A nanobody against a Streptomyces STAS domain-containing protein

The site on this STAS domain-containing protein from Streptomyces poses a mixed chemical problem. Its helices present leucine, methionine, proline and valine side chains, with polar and charged groups among them, so a binder has to cover greasy surface without stranding the groups that need water or a partner. All structures here were computed, and each change in binding reflects a prediction of the modelled interface, not a measurement.

Target sequence: MTAHPPGDGLTVTTPDRRTAHLHLSGELDHTTAEELLAAALQQIAAQPHLRDLHLDCAHVRACDPMGLSLLLALHRRTSAAGIHLHLDARPPAMDRLLTVTGTLTHLTSPPGEQGTVPAG

Starting nanobody: QVQLQESGGGLVQAGGSLRLSCAASGILDGILGMAWYRQTPGKQRERIAIIFLLGDTFYVDSVKGRFTISRDDAKNTMYLQMNSLIPEDTAVYYCNLLRLKGGELTEFWGRGTQVTVSS

A model of the two together, with the target as the first chain:
């Protein structure tokens, strides 16, 4: 198990070779969104057998436009790598944002299942 | 405080193409994304395409492969390229801007532009 103090509200643990967990808290804004994406890409690069990437969202207080756009970008990268992205324990406000924007099904779909995102 | 102006609508024969534009002006902070909706008489407006801040796009199945949403950030303008048009595409097309600020999602709308596809 490895954990380190990322920027505001991000902790990384790796319980096994196929699984990484990113524990979020606070705001998903411009600054923290870059840190989240960088940490996730580091895990993808460092673990060639990674199958599941879990974002624990229980303590996310708010998500701004960069935060949502980061989640979309992260899903694009995990899907390209054959990795299932999980948005665990989403608060109700986060579920509402993802539902209204029409991104919930896309962001919670396993790789190789249909998303609504065209090639890009 | 945000104003949206559509242009490019009109009459076109089936199989033809049109490009819609939507120019955004005013205070443009907090933009989450921009979208095209369309509405036929007696039906609810439907979102047919959306483009998000970092360029991710989504389409409804009925237009996928025929329509392309894009954005020119230097001009604050969104486009909808509509190819292989069919009479069922006849509708008023609306530009929509989604702003997310302080946890509040707000939508701004253009006045709409008519697209009519003749058989």

Numbering runs sequentially along each chain and follows no antibody scheme. In the starting model, the binder's CDR2 lay across the target from Pro65 to Arg76, flanked by contacts from CDR1 and CDR3, while framework Arg47 hydrogen-bonded to the backbone of target Thr101. Each trial changed binder residues in the baseline, the best design up to that point.

Trial 1. Leu32→Phe was paired with Phe52→Leu. Leu32 in CDR1 had rested on target Pro65 and Leu68, and Phe52 in CDR2 on target Leu68, Leu72, Thr101 and Thr103. The variant was predicted to bind far more weakly, with no reliable pose. Both positions remained hydrophobic, which suggests that shape mattered, though either change could have been responsible.

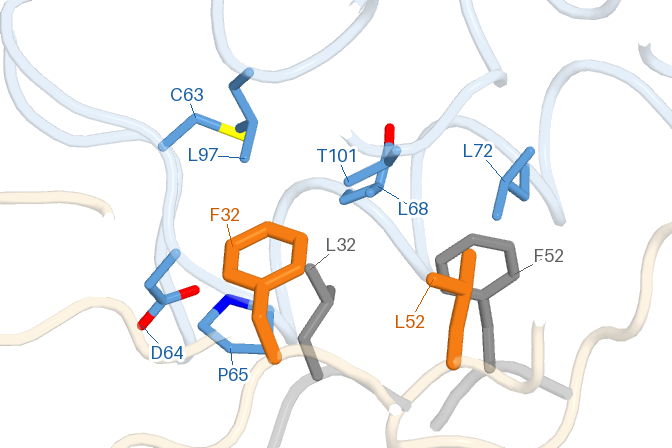
Leu32→Phe and Phe52→Leu near target Pro65, Leu68, Leu72 and Thr101, with old side chains gray, new ones orange and target residues blue. Throughout, dashed lines are the polar contacts of just the one model drawn; the text goes by what most predictions agree on, which may be fewer bonds.

Trial 2. Ile50→His altered a residue that only grazed target Thr101, and Phe58→Val removed a ring lying against target Leu72, His106 and Val117. Computed binding went down sharply, and the model could not place the binder with confidence. Valine probably could not span the surface that the ring had covered, and histidine may have added an unwelcome polar group.

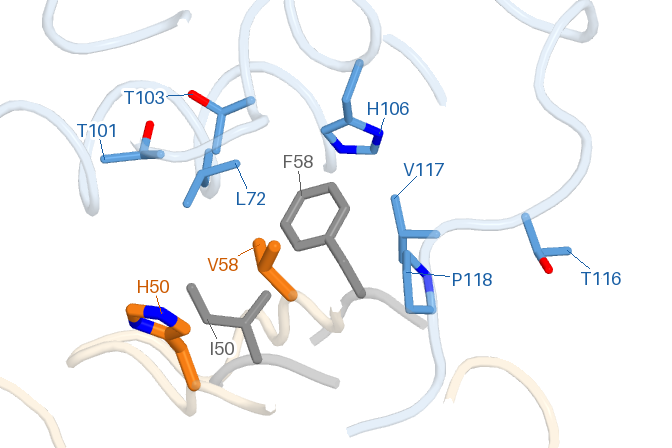
Phe58→Val and Ile50→His, with target Leu72, Thr101, His106 and Val117.

Trial 3. Leu54→Gln replaced a side chain that touched target Met66 and Ser69, while Tyr59→Arg changed one with no consistent contact. The pair was predicted to weaken binding greatly and left the pose uncertain. An amide is a poor substitute for leucine against methionine, making position 54 the likelier cause, but the arginine was not cleared.

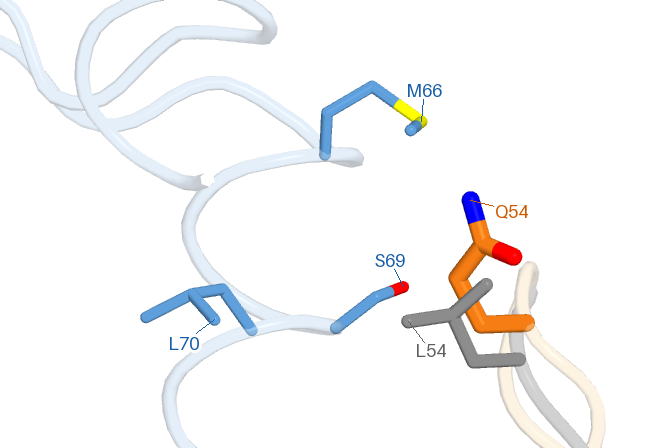
Leu54→Gln beside target Met66, Ser69 and Leu70.

Trial 4. Phe52→His changed the ring over target Leu68 and Leu72, and Leu53→Ile changed its neighbour, which sat on target Pro65 and Met66. Predicted binding fell steeply, with no dependable pose to inspect. Histidine is flat like phenylalanine but smaller and more polar, so it may have suited those leucines poorly. Isoleucine, branching closer to the backbone, could also have disturbed the loop.

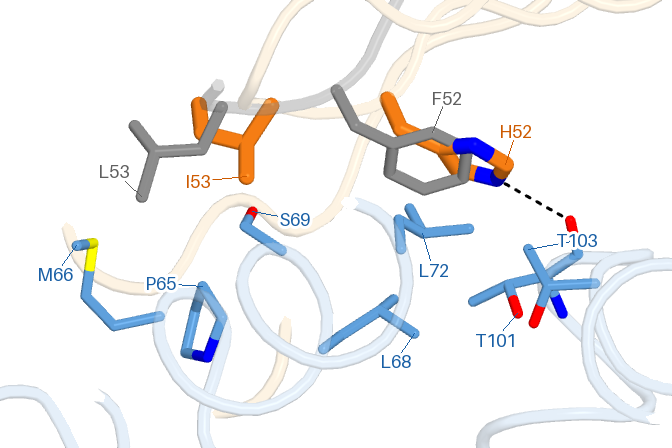
Phe52→His and Leu53→Ile, with target Pro65, Met66, Leu68 and Leu72.

Trial 5. Phe52→Val came with Asp56→Tyr. Next to the hydrophobic contacts of Phe52, Asp56 had touched target Leu72 and formed a salt bridge with target Arg76. This design was predicted to bind much more weakly, and its placement was again unreliable. Tyrosine cannot replace the negative charge, and valine would fill far less space than phenylalanine; either loss might have been enough.

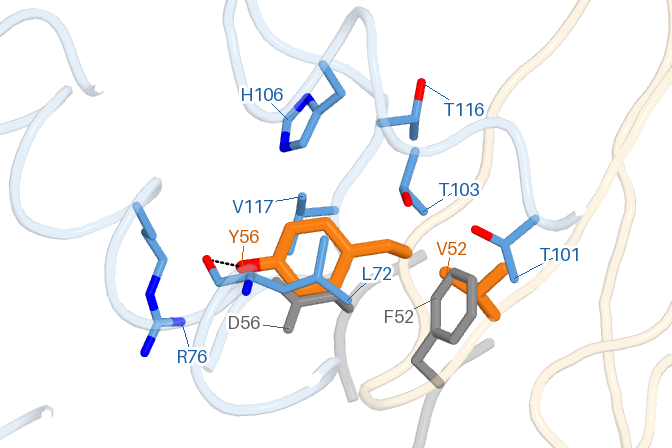
Asp56→Tyr and Phe52→Val, with target Leu72, Arg76, Thr101 and Thr103.

Trial 6. Leu32→His and Ile50→Tyr put rings where leucine had met target Pro65 and Leu68 and isoleucine had brushed target Thr101. Computed binding dropped a long way, and no trustworthy complex emerged. Rigid rings with polar atoms may have fitted these spaces badly, although their separate effects were unknown. The starting design was still the baseline.

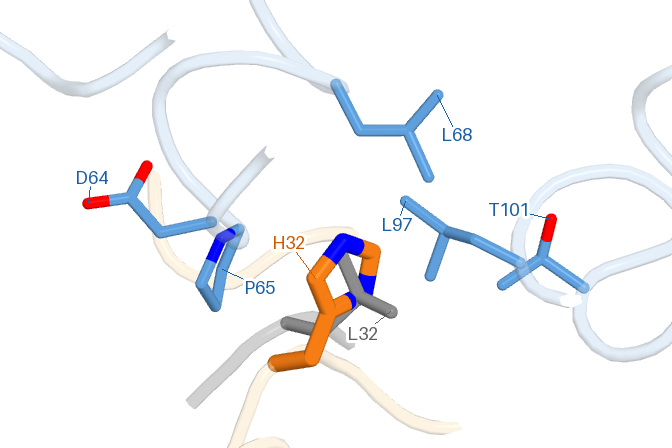
Leu32→His among target Asp64, Pro65, Leu68, Leu97 and Thr101.

Trial 7. Leu32→Met changed the same contact with target Pro65 and Leu68, alongside Met34→Leu at a position with no stable contact. The variant was predicted to bind more tightly and became the baseline. Met32 kept both partners and also reached target Leu97, which binder Leu100 no longer touched. Binder Leu53 gained a backbone hydrogen bond to target Ser69, and binder Leu98 settled against target Val100 and Thr101. A flexible, unbranched chain plausibly fitted here better than leucine or a ring, though Leu34 may have contributed indirectly.

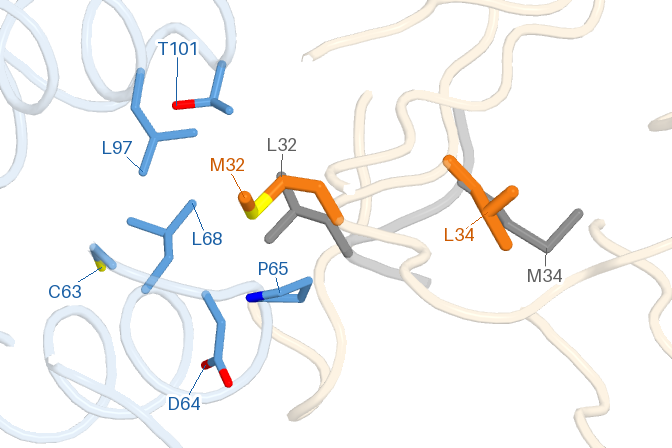
Leu32→Met and Met34→Leu, with target Pro65, Leu68, Leu97 and Thr101.

Trial 8. Phe58→Gly removed the side chain now resting on target Leu72 and His106, and Leu100→Phe enlarged the CDR3 residue beside target Asp64 and Pro65. Computed binding went down. Gly58 only skimmed target Val117, whereas Phe100 kept the old contacts and added target Cys63, and binder Leu54 gained a backbone hydrogen bond to target Ser69. Those additions apparently did not offset the missing ring at 58, although Phe100 could have carried its own cost.

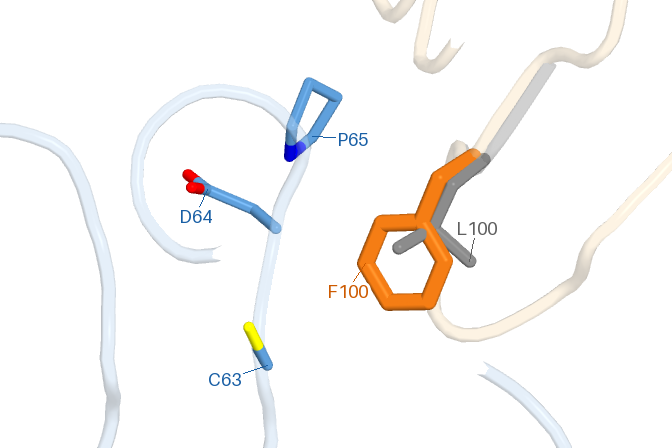
Leu100→Phe beside target Cys63, Asp64 and Pro65.

Trial 9. Ile31→Phe changed a residue in marginal contact with target Pro65, and Leu105→Glu changed one that covered target Leu97 and Val100. Together they were predicted to weaken binding markedly. Phe31 still hardly met the proline, while Glu105 formed a salt bridge with target Arg96 and gave up both hydrophobic contacts. An ion pair competing with water was probably poor payment for that packing, though the ring at 31 may have shared the blame.

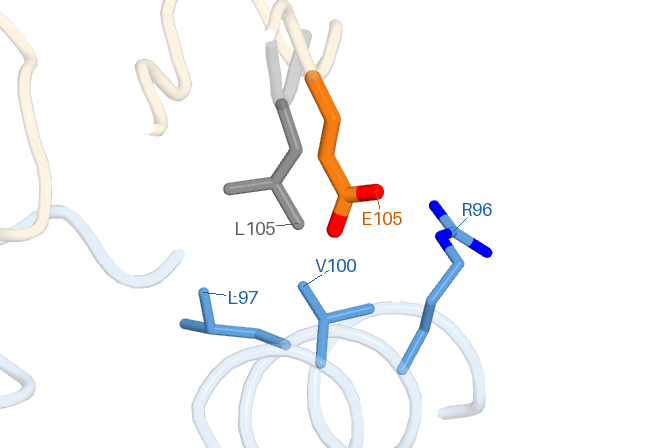
Leu105→Glu near target Arg96, Leu97 and Val100.

Trial 10. Leu53→Ser and Leu54→Pro replaced adjacent leucines that together covered target Pro65, Met66, Ser69 and Leu70, with the backbone of Leu53 hydrogen-bonded to Ser69. The result was predicted to bind far more weakly and had no well-defined pose. Serine offers little nonpolar surface, and proline restricts the backbone and removes an amide hydrogen, so both packing and loop shape may have suffered.

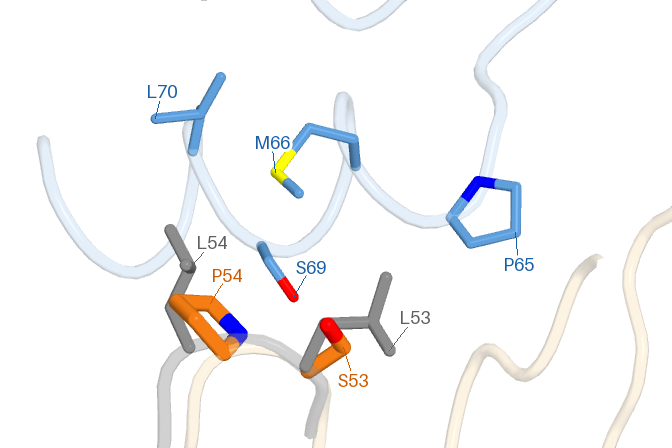
Leu54→Pro and Leu53→Ser, laid onto the earlier design's pose, with target Pro65, Met66, Ser69 and Leu70.

Trial 11. Asp29→Ser removed a CDR1 charge that had no regular partner on the target, and Leu100→Ile reshaped the side chain against target Asp64 and Pro65. Computed binding went up, and both changes were carried forward. Ser29 stayed off the interface, and Ile100 kept only Pro65. Binder Met32 picked up target Asp64, and binder Arg47 and Ile50 reached target Val117, while binder Leu54 lost target Leu70. A small resettling of the interface may explain the gain, which could not be assigned to either change.

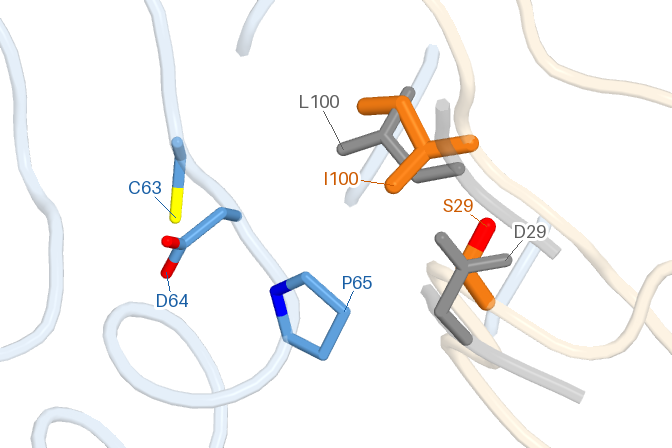
Leu100→Ile and Asp29→Ser, with target Cys63, Asp64 and Pro65.

Trial 12. Ile31→Ala shortened the residue grazing target Pro65, and Gly102→Tyr added a ring at a CDR3 position with no persistent contact. The design was predicted to bind more weakly. Ala31 still grazed the proline, and Tyr102 found no steady partner. Binder Arg47 and Ile50 lost target Val117, and binder Leu54 regained target Leu70 but lost its backbone hydrogen bond to target Ser69. The effect looked indirect, perhaps because the loop needed glycine's flexibility.

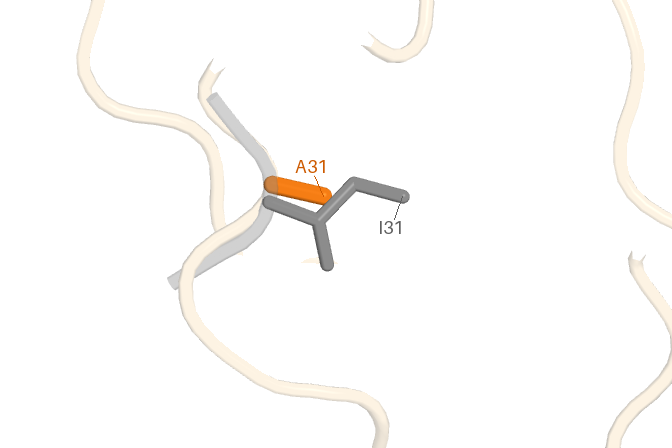
Ile31→Ala, with no target residue close enough to be drawn.

Trial 13. Ile31→Ala, at the fringe of target Pro65, was now combined with Leu105→Met, where leucine had lain on target Leu97 and Val100. This pairing was predicted to weaken binding. Met105 kept both contacts and added target Arg96, and binder Leu54 touched target Leu70. However, binder Met32 lost target Asp64, and binder Arg47 and Ile50 again lost target Val117. The local contacts did not explain the decline; the more distant losses might.

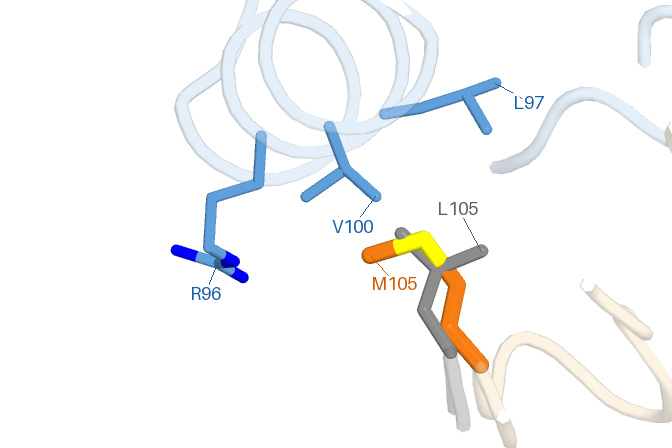
Leu105→Met against target Arg96, Leu97 and Val100.

Trial 14. Leu28→Ile, at a CDR1 position without a lasting target contact, was paired with Ile31→Ala beside target Pro65. This variant was predicted to bind more tightly and replaced the baseline. Neither residue gained a partner, while binder Leu98 lost target Thr101 and binder Ile100 lost target Pro65, so the contacts did not account for the improvement. Ala31 was evidently acceptable in this setting, which cast more suspicion on Tyr102 and Met105 in the preceding trials.

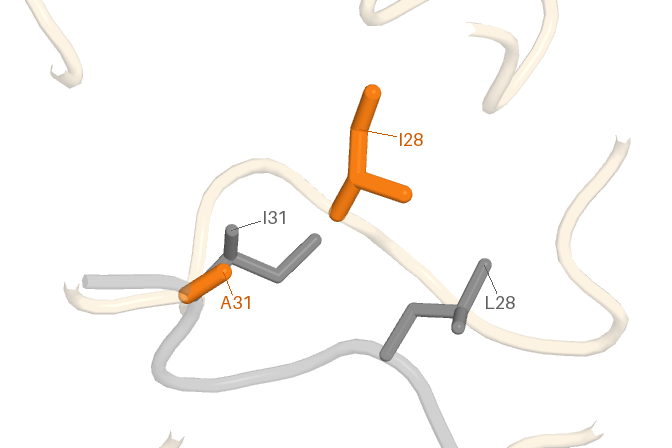
Ile31→Ala and Leu28→Ile, with no target residue near enough to appear.

Trial 15. Leu54→Ala and Phe58→Val trimmed two CDR2 side chains. Leu54 had covered target Met66, Ser69 and Leu70, with a backbone hydrogen bond to Ser69, and Phe58 had spanned target Leu72, His106, Gly115 and Val117. Computed binding went down heavily, and the pose became uncertain. Both replacements were nonpolar, so the likely problem was too little bulk to reach the target.

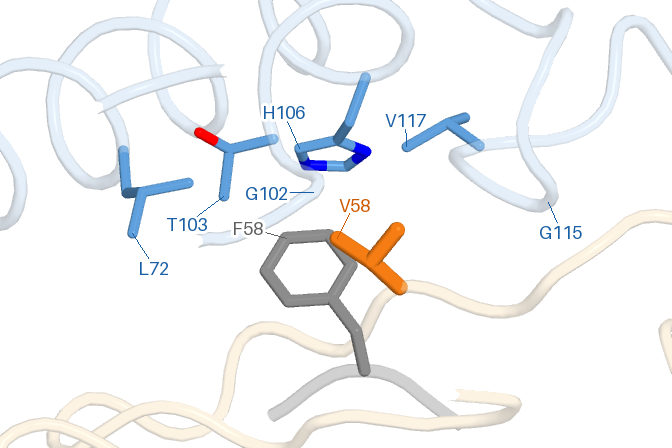
Phe58→Val, with target Leu72, His106, Gly115 and Val117.

Trial 16. Met32→Leu restored the original residue where methionine had touched target Asp64, Pro65, Leu68 and Leu97, and Gly102→Tyr again changed the non-contacting CDR3 glycine. The variant was predicted to bind more weakly. Leu32 exchanged target Asp64 for Thr101, and Tyr102 remained without a steady partner. Binder Phe58 lost target Gly115, and binder Tyr59 lost a backbone-to-backbone hydrogen bond with target Val117. This was consistent with a preference for Met32, but the tyrosine, also present in trial 12, could equally have been the cause.

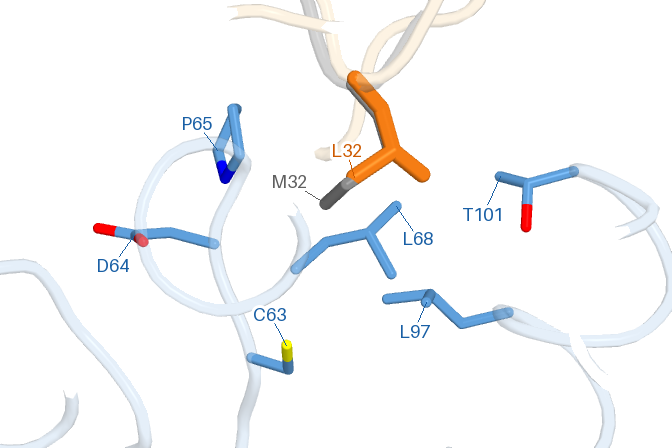
Met32→Leu among target Asp64, Pro65, Leu68, Leu97 and Thr101.

The best design came from trial 14 and carried Leu28→Ile, Asp29→Ser, Ile31→Ala, Leu32→Met, Met34→Leu and Leu100→Ile. It was predicted to bind far more tightly than the start, with a confidently modelled interface.

Final nanobody: QVQLQESGGGLVQAGGSLRLSCAASGIISGAMGLAWYRQTPGKQRERIAIIFLLGDTFYVDSVKGRFTISRDDAKNTMYLQMNSLIPEDTAVYYCNLLRIKGGELTEFWGRGTQVTVSS

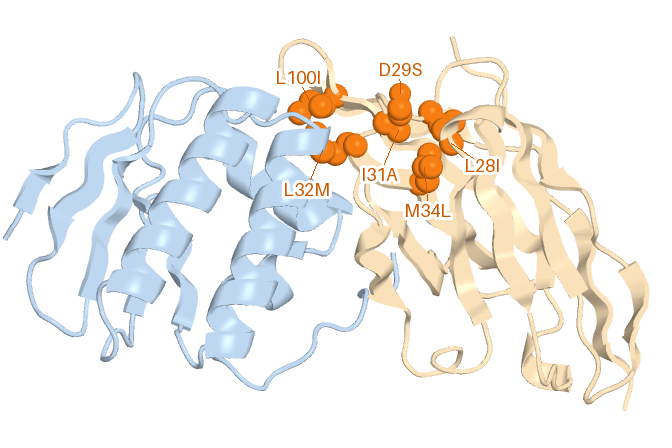
The final complex, with the target pale blue, the binder pale orange and side chains that differ from the start shown as orange spheres.

For this target, the predictions favored an intact, largely hydrophobic CDR2: Phe52 over target Leu68 and Leu72, Leu53 and Leu54 around target Met66, and Phe58 between target Leu72, His106 and Val117. Flexible Met32 suited the space by target Pro65, Leu68 and Leu97, while Leu98 and Leu105 covered target Val100. The favored designs retained the salt bridge from binder Asp56 to target Arg76 and the hydrogen bonding from binder Arg47 to the target backbone. In the best, the CDR2 backbone also bonded to target Ser69 and Val117.

Because changes always came in pairs, the warnings for single positions remain inferences. The predictions argued against shrinking the CDR2 side chains or making its hydrophobic ones polar, placing rings at 32 or 50, replacing binder Gly102 with tyrosine, and trading the packing of Leu105 for a salt bridge. They favored modest adjustments in CDR1 and CDR3 around an unchanged CDR2.